# Shaping a nanobody against 7-alpha-hydroxysteroid dehydrogenase

The target is a bacterial 7-alpha-hydroxysteroid dehydrogenase.

Target sequence: MDLGIRGKIALVTGASQGIGRAIALGLAQEGARVLAVARSAEKLEHLVHEIKASGGEAKAIPTDLGKSEELEGLLAQIQPFGPIELFLANTGGPRPSPAQELSPMDFRQAAENLLYPLVRLMEGLLPGMKAQGFGRVLAITSLAVKEPIENLALSNTLRAAVTGYLKTLSREVAPHGITVNTLAPGYTLTERVAEVFEYRAKQQGTSLEAALAQQAQQIPTGRLGRPEEIADVALFLLSSRSSYLTGQTVVVDGGFTRSLL

Starting nanobody, numbered sequentially: QVQLVESGGGLVQAGGSLRLSCAASGYTSGSYDMGWFRQAPGKEREGVAAMIPNEGSILYADSVKGRFTISRDKGKNTVYLQMDSLKPEDTATYYCAAAYLGADYDAAIHWGQGTQVTVSS

Modelled complex:
């Protein structure tokens, strides 16, 4: 299947590791020109080097999206490349906490990291997408948007807010050839997740394989997903071929969640 | 930011006891897997004891079972390691660690700077 994204400009936030990195690599392999955004300049340069070594095109833009001045700087830095046609919004999740232990300030800080930058980026990116008559917006969220996850009150709240905003936006921009979706990954064996299972295996005196197998018992596929498996779905949702799919939450979780909708 | 500070290490004679403390800041919940690791000179870091909050489980390395006890003071956000019947082979730098598996792909591990325990014969 030709995804029809060769030569299109993609902005990928949270691109330095994990699912965001896998998506940036996949977009570059399909011929997109990748603008990779994350806080770690070192990790971004490693990603850009890998993309260029494979014949792709990429640029690293180190940015803390939680700081409005840096976010404005990002918008200025991407302008010379022309309109952004593909936008992947990905951020790390906020810290775990029960709802009763959180203050209003904790929610303000989570919004500064997860919600307000997204709104500002959409404000900056939409005019170019409208002028092109083409745009693909995808946000990586969490299974928290299907059902609350214990001890993740900030994520449960802010990921739902992002979903509500993007659903509303999708209906408004659809006449302009722009799709807006979210992707909710299930248990995915990122480098950070693997480190936690190595930690648990060492504490339990078991192998990494045994610790992973224990977690996998709850997943109908019998295993954790790979970042590339999440990225494959994300690439389709960012492709020219997904033109009738908008306003949706797409769950990629090996069958973990039980909800029908 | 999560920060972990160990204390309570020192020099002790074989058969003696020490109590290590790990003061945690930057988080306020028992949502983290809390544990102790140790590393002797020239050896790899190994797990010693862990508290897993969601399962309520406490785990010990075979080499320390019956001698070491992990516990927590919820009011002070502090994890303890009571080490009794110490042996020269328990000599190591002891590290506190906190780990979480967040939603479904979010994870973090945080390490303290370590505290030295030396057991003389």
């Amino acid at each position: 299947m030709d995804l029809g994204i060769r030569g299109k400009i993609a902005l990928v936030t949270g691109a330095s590791q994990g699912i965001g990195r896998a998506i940036a690599l996949g977009l570059a392999q399909e011929g997109a020109r990748v603008l990779a955004v994350a806080r770690s300049a070192e990790k971004l340069e490693h990603l850009v080097h890998e993309i260029k070594a494979s014949g792709g095109e990429a640029k690293a833009i180190p940015t803390d999206l939680g700081k409005s001045e840096e976010l404005e700087g990002l918008l200025a830095q991407i302008q010379p490349f022309g309109p952004i046609e593909l936008f992947l919004a990905n951020t790390g999740g906020p810290r775990p906490s029960p709802a009763q232990e959180l203050s209003p300030m904790d929610f303000r800080q989570a919004a500064e990291n997860l919600l307000y930058p997204l709104v500002r980026l959409m404000e900056g990116l939409l005019p170019g997408m409208k002028a092109q008559g083409f745009g693909r917006v995808l946000a990586i969220t969490s299974l928290a948007v299907k059902e609350p996850i214990e001890n993740l009150a900030l994520s449960n709240t802010l990921r739902a807010a992002v979903t509500g905003y993007l659903k509303t936006l999708s209906r408004e921009v659809a006449p302009h050839g722009i799709t807006v979706n979210t992707l909710a990954p299930g248990y995915t064996l990122t480098e950070r997740v693997a480190e936690v299972f190595e930690y648990r295996a060492k504490q339990q005196g078991t192998s990494l394989e045994a610790a992973l197998a224990q977690q996998a018992q709850q997943i109908p596929t019998g295993r954790l997903g790979r970042p590339e498996e999440i990225a494959d779905v994300a690439l389709f949702l960012l492709s020219s071929r997904s033109s009738y799919l908008t306003g949706q939450t797409v769950v990629v979780d090996g069958g973990f969640t039980r909800s029908l909708l | 930011q999560v920060q972990l500070v160990e204390s309570g290490g020192g020099l002790v004679q074989a058969g003696g006891s020490l109590r290590l403390s790990c003061a945690a800041s930057g988080y306020t919940s028992g949502s983290y897997d809390m544990g102790w690791f140790r590393q002797a000179p020239g050896k790899e870091r190994e797990g010693v004891a862990a508290m897993i909050p969601n399962e309520g489980s406490i785990l010990y390395a075979d080499s320390v079972k019956g001698r070491f006890t992990i516990s927590r003071d919820k009011g002070k956000n502090t994890v303890y390691l009571q080490m009794d019947s110490l042996k020269p082979e328990d000599t190591a730098t002891y590290y506190c660690a906190a780990a979480y598996l967040g939603a479904d792909y979010d994870a973090a591990i945080h390490w303290g700077q370590g505290t030295q325990v030396t057991v003389s014969s």

All structures and shifts in binding described here are predictions, not measurements.

## 1. G102T and D104S

G102T and D104S, both in CDR3, rank better than the starting design. Binder Gly102 only grazes target Leu152, whereas threonine rests against target Gly93. Binder Asp104 makes only glancing contacts, but serine hydrogen-bonds to the target backbone at Pro185, Gly186 and Thr188. A small hydroxyl may suit this backbone-lined spot, though neither change is tested alone. Both enter the parent sequence, the best design so far.

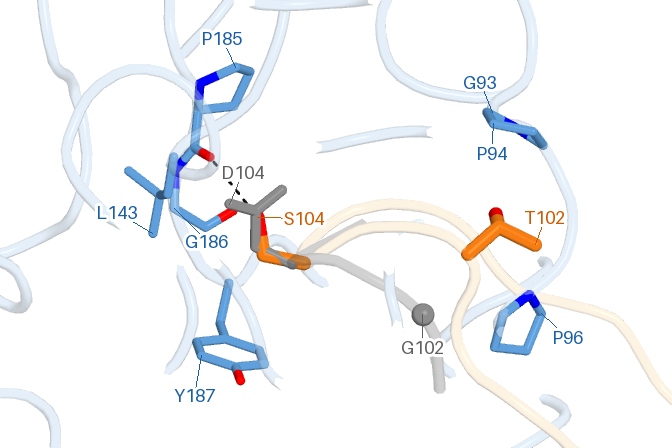
G102T and D104S near target Gly93, Pro185 and Gly186, with old side chains gray, new ones orange and target residues blue. The close-ups each come from a single predicted structure, whose polar contacts are dashed; only those that persist from model to model count as bonds in the text.

## 2. T102K and Y105L

With T102K and Y105L, the variant ranks far worse and is discarded. It cannot be placed reliably on the target, so only the old contacts offer clues. Binder Thr102 meets target Gly93, while binder Tyr105 lies against target Ile19, Ile140 and Pro185 and hydrogen-bonds to the Thr141 backbone. Leucine lacks tyrosine's ring and hydroxyl, and lysine adds length and charge; either could be responsible.

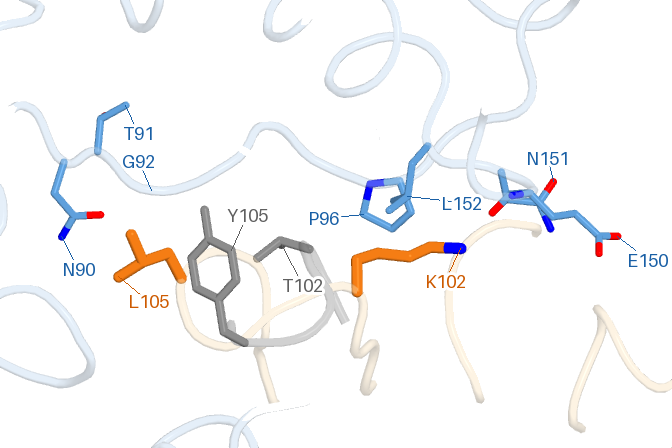
T102K and Y105L laid onto the parent's pose, near target Asn90, Gly92 and Leu152.

## 3. Y32F and S104I

Y32F and S104I together rank lower, leaving the parent sequence in place. In CDR1, either ring at position 32 contacts target Pro96. Binder Ile104 gains packing against target Leu143 but gives up serine's hydrogen bonds to the Pro185 and Gly186 backbone. A nonpolar group may fit poorly there, although Y32F could contribute.

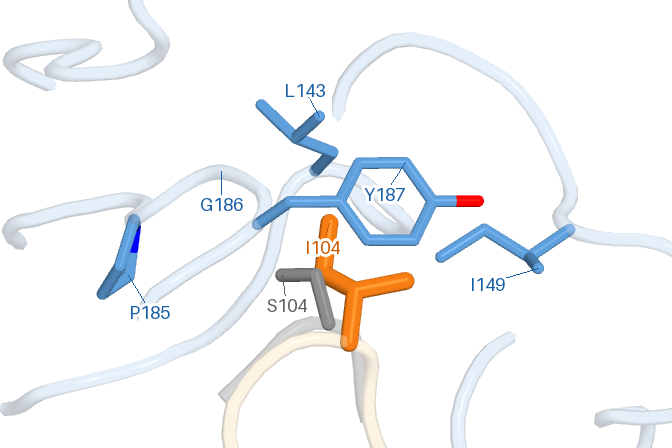
S104I among target Leu143, Pro185, Gly186 and Tyr187.

## 4. S104G and D106S

Pairing S104G with D106S ranks far worse, and neither is kept. No dependable complex emerges. Glycine removes the hydroxyl of binder Ser104 and may loosen CDR3, while replacing binder Asp106 removes a negative charge lying loosely near target Arg192.

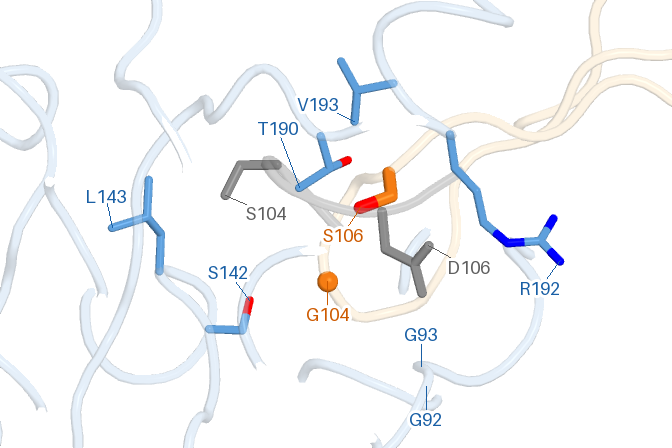
S104G and D106S overlaid on the parent's pose, near target Gly93, Ser142 and Arg192.

## 5. M34R and I109P

The variant carrying M34R and I109P ranks far lower and is dropped, its placement uncertain. In the parent sequence, Ile109 sits against Glu195, Val196 and Tyr199 on a target helix, and binder Met34 just brushes that tyrosine. Proline could disturb this packing, or arginine could be hard to accommodate in place of a nonpolar residue.

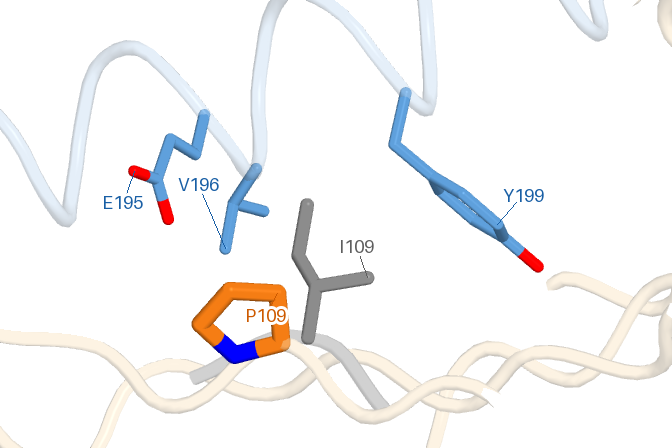
I109P beside target Glu195, Val196 and Tyr199.

## 6. Y32M and D106W

Y32M with D106W ranks far worse, so the parent sequence stays. Without a trustworthy structure, the reasons are tentative. Methionine removes the binder ring that covers target Pro96, and tryptophan puts a bulky, uncharged group where binder Asp106 approaches target Gly92, Gly93 and Arg192.

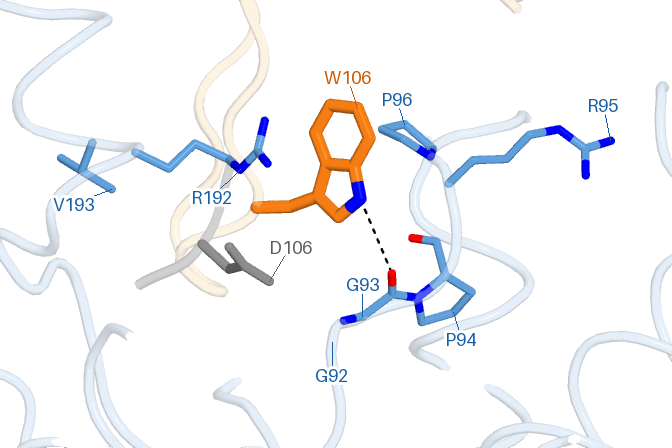
D106W near target Gly92, Gly93 and Arg192.

## 7. D33E and S104D

D33E and S104D leave the ranking about level and are not adopted. Binder Glu33 preserves the salt bridge to target Arg200 but loses a backbone hydrogen bond to Tyr199. Binder Asp104 trades serine's backbone partners for a hydrogen bond to target Ser142. Since aspartate returns at little apparent cost, serine alone may not explain the gain in variant 1.

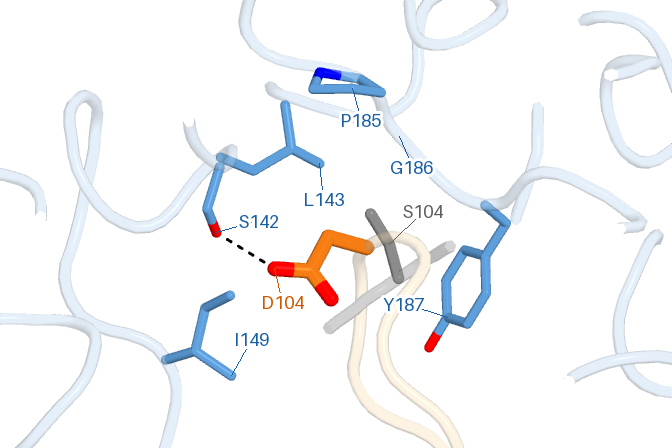
S104D near target Ser142, Pro185 and Gly186.

## 8. Y100E and I109F

Combining Y100E and I109F sends the ranking far lower, and the pair is set aside. The new contacts cannot be modelled with confidence. Glutamate is probably a poor substitute for binder Tyr100 against target Pro96, and phenylalanine may be too large where binder Ile109 meets the target helix.

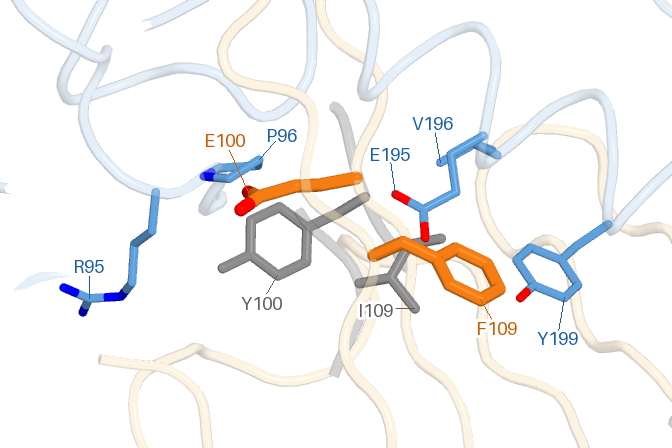
Y100E and I109F with target Pro96, Val196 and Tyr199.

## 9. L101V and D106E

L101V plus D106E ranks about the same as the parent sequence, which is retained. Binder Leu101 contacts target Val196, and valine adds Val193 and Phe197. Unlike the loosely placed aspartate, binder Glu106 forms a salt bridge with target Arg159. Meanwhile, binder Ser104 loses its hold on target Gly186, which may offset these gains.

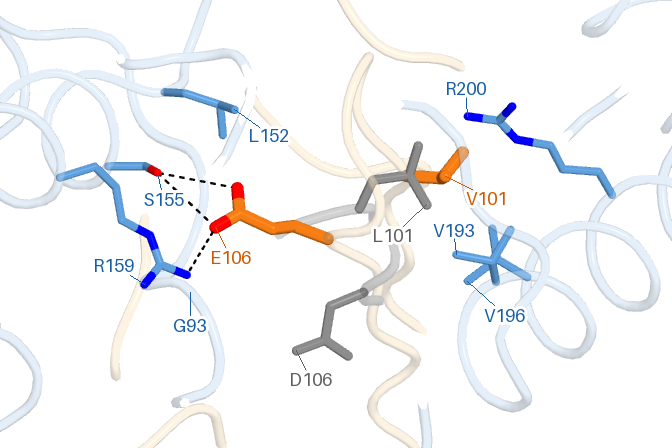
L101V and D106E near target Arg159, Val193 and Val196.

## 10. D33I and E55I

D33I and E55I yield a variant that ranks far worse and goes no further. Its position on the target is unresolved. Isoleucine cannot reproduce the salt bridge from binder Asp33 to target Arg200. Binder Glu55, in CDR2, has no steady target partner, so contacts cannot explain any part it plays.

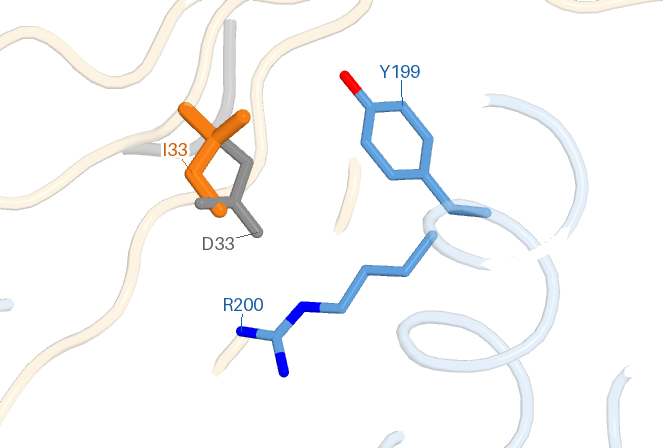
D33I placed on the parent's pose, beside target Tyr199 and Arg200.

## 11. M34F and A99V

M34F and A99V rank worse and are left behind. Binder position 34 still only skims target Tyr199, and binder Val99 meets target Val196 and Tyr199 as alanine does. However, binder Asp33 and Trp111 lose contacts with that tyrosine, and binder Ala107 with target Val193. The added bulk may shift how the binder sits against the helix.

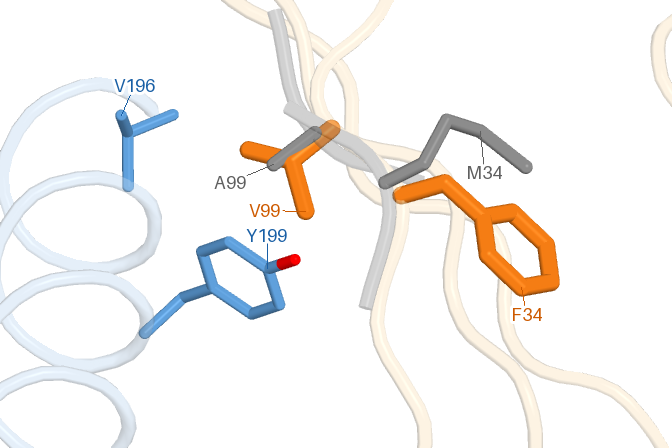
M34F and A99V beside target Val196 and Tyr199.

## 12. S31A and A103P

With S31A and A103P, the design ranks higher. Binder Ala31 keeps serine's contact with target Pro96 and adds Asn151. Binder Ala103 hardly reaches target Leu152, whereas proline nestles against target Ile149, Tyr187 and Phe256. Its ring plausibly fills a hydrophobic patch while stiffening CDR3, but the credit belongs to the pair. Both join the parent sequence.

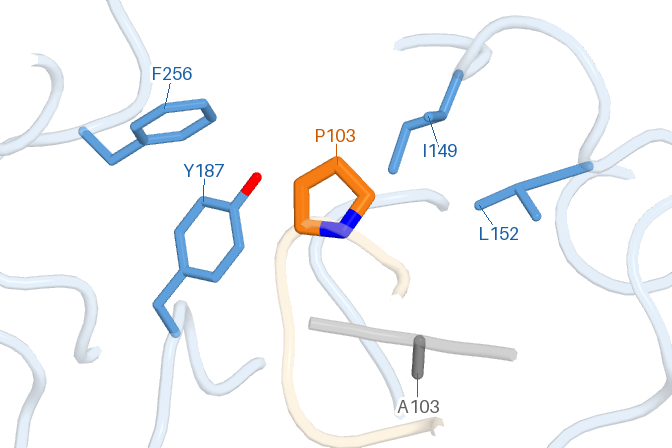
A103P near target Ile149, Tyr187 and Phe256, with the old binder laid onto the new pose.

## 13. P103L and A108E

P103L together with A108E ranks lower, and neither is carried forward. Binder Leu103 leaves proline's hydrophobic patch for target Gly93. Binder Ala108 only grazes target Val196, while glutamate forms a salt bridge with target Arg192. Binder Asp106 also pairs with that arginine, and both it and Tyr105 lose target Arg159. The new salt bridges apparently fail to repay these losses.

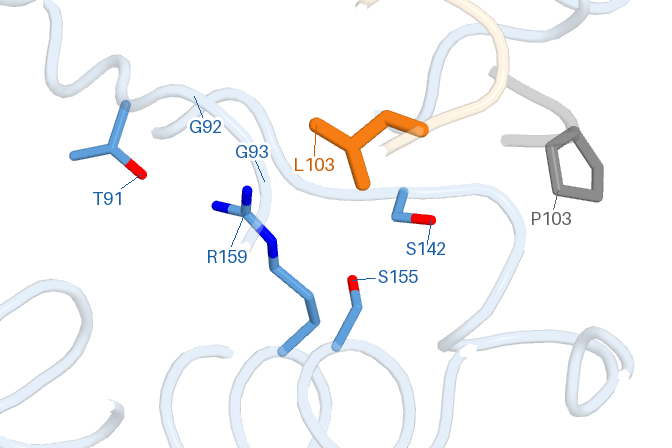
P103L near target Gly93 and Arg159, with the old binder laid onto the new pose.

## 14. Y27I and G30T

Y27I and G30T, both in CDR1, rank better and are kept. Binder Ile27 touches target Arg95 less than tyrosine does, and position 30 swaps faint contact with target Glu101 for faint contact with Pro98 and Asn151. Neither explains the gain. The effect may be indirect: binder Thr28 now hydrogen-bonds to target Ser97 and leans on Pro98, although binder Asp33 loses its salt bridge to target Arg200.

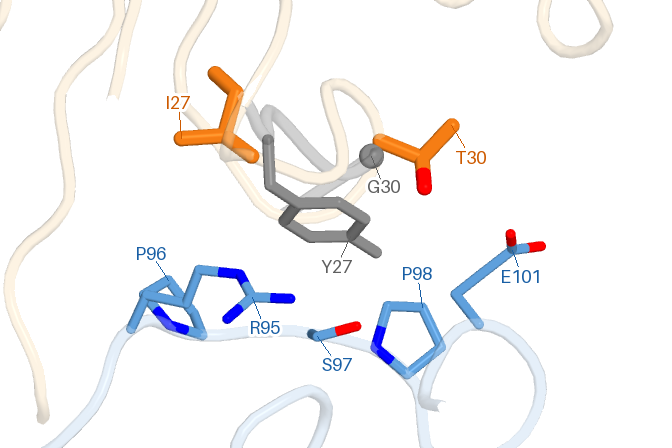
Y27I and G30T along target Arg95, Ser97, Pro98 and Glu101.

## What the target wants from a binder

The best design combines Y27I, G30T, S31A, G102T, A103P and D104S. It ranks far better than the start, and its interface is predicted with confidence.

Final sequence: QVQLVESGGGLVQAGGSLRLSCAASGITSTAYDMGWFRQAPGKEREGVAAMIPNEGSILYADSVKGRFTISRDKGKNTVYLQMDSLKPEDTATYYCAAAYLTPSYDAAIHWGQGTQVTVSS

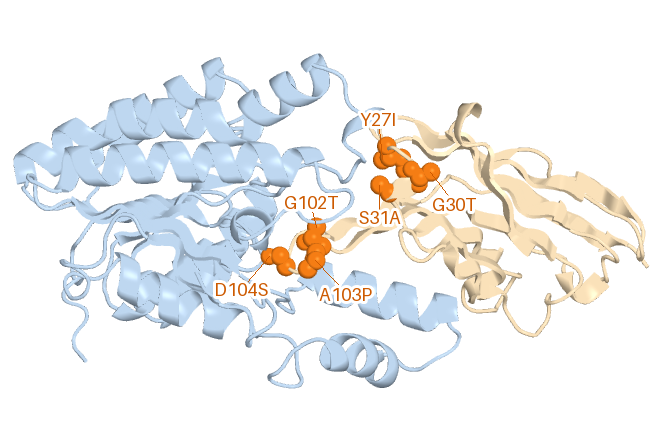
The final complex, with the target pale blue, the binder pale orange and side chains that differ from the start as orange spheres.

The predictions favor an interface carried mainly by CDR3. They suggest an aliphatic residue at binder position 101 against target Val193 and Phe197, threonine at 102, and proline at 103 against target Ile149, Tyr187 and Phe256. Binder position 104 suits a small polar group, 105 a tyrosine that both packs and hydrogen-bonds, and 106 an acid facing target Arg159.

Around this core, the models favor binder Phe37, Ala97, Ala99, Ile109 and Trp111 gathered on target Tyr199. In CDR1, they favor Thr28, a small residue at 31 and a ring at 32 along the target's Pro96 to Pro98 loop.

The warnings are less certain, because every change comes paired. Lower-ranking variants argue against extra bulk at binder positions 34 and 99, losing the aromatic rings at 32, 100 or 105, removing the acids at 33 or 106, glycine or isoleucine at 104, and proline or phenylalanine at 109. An added salt bridge is no guarantee of stronger predicted binding when neighboring contacts are lost.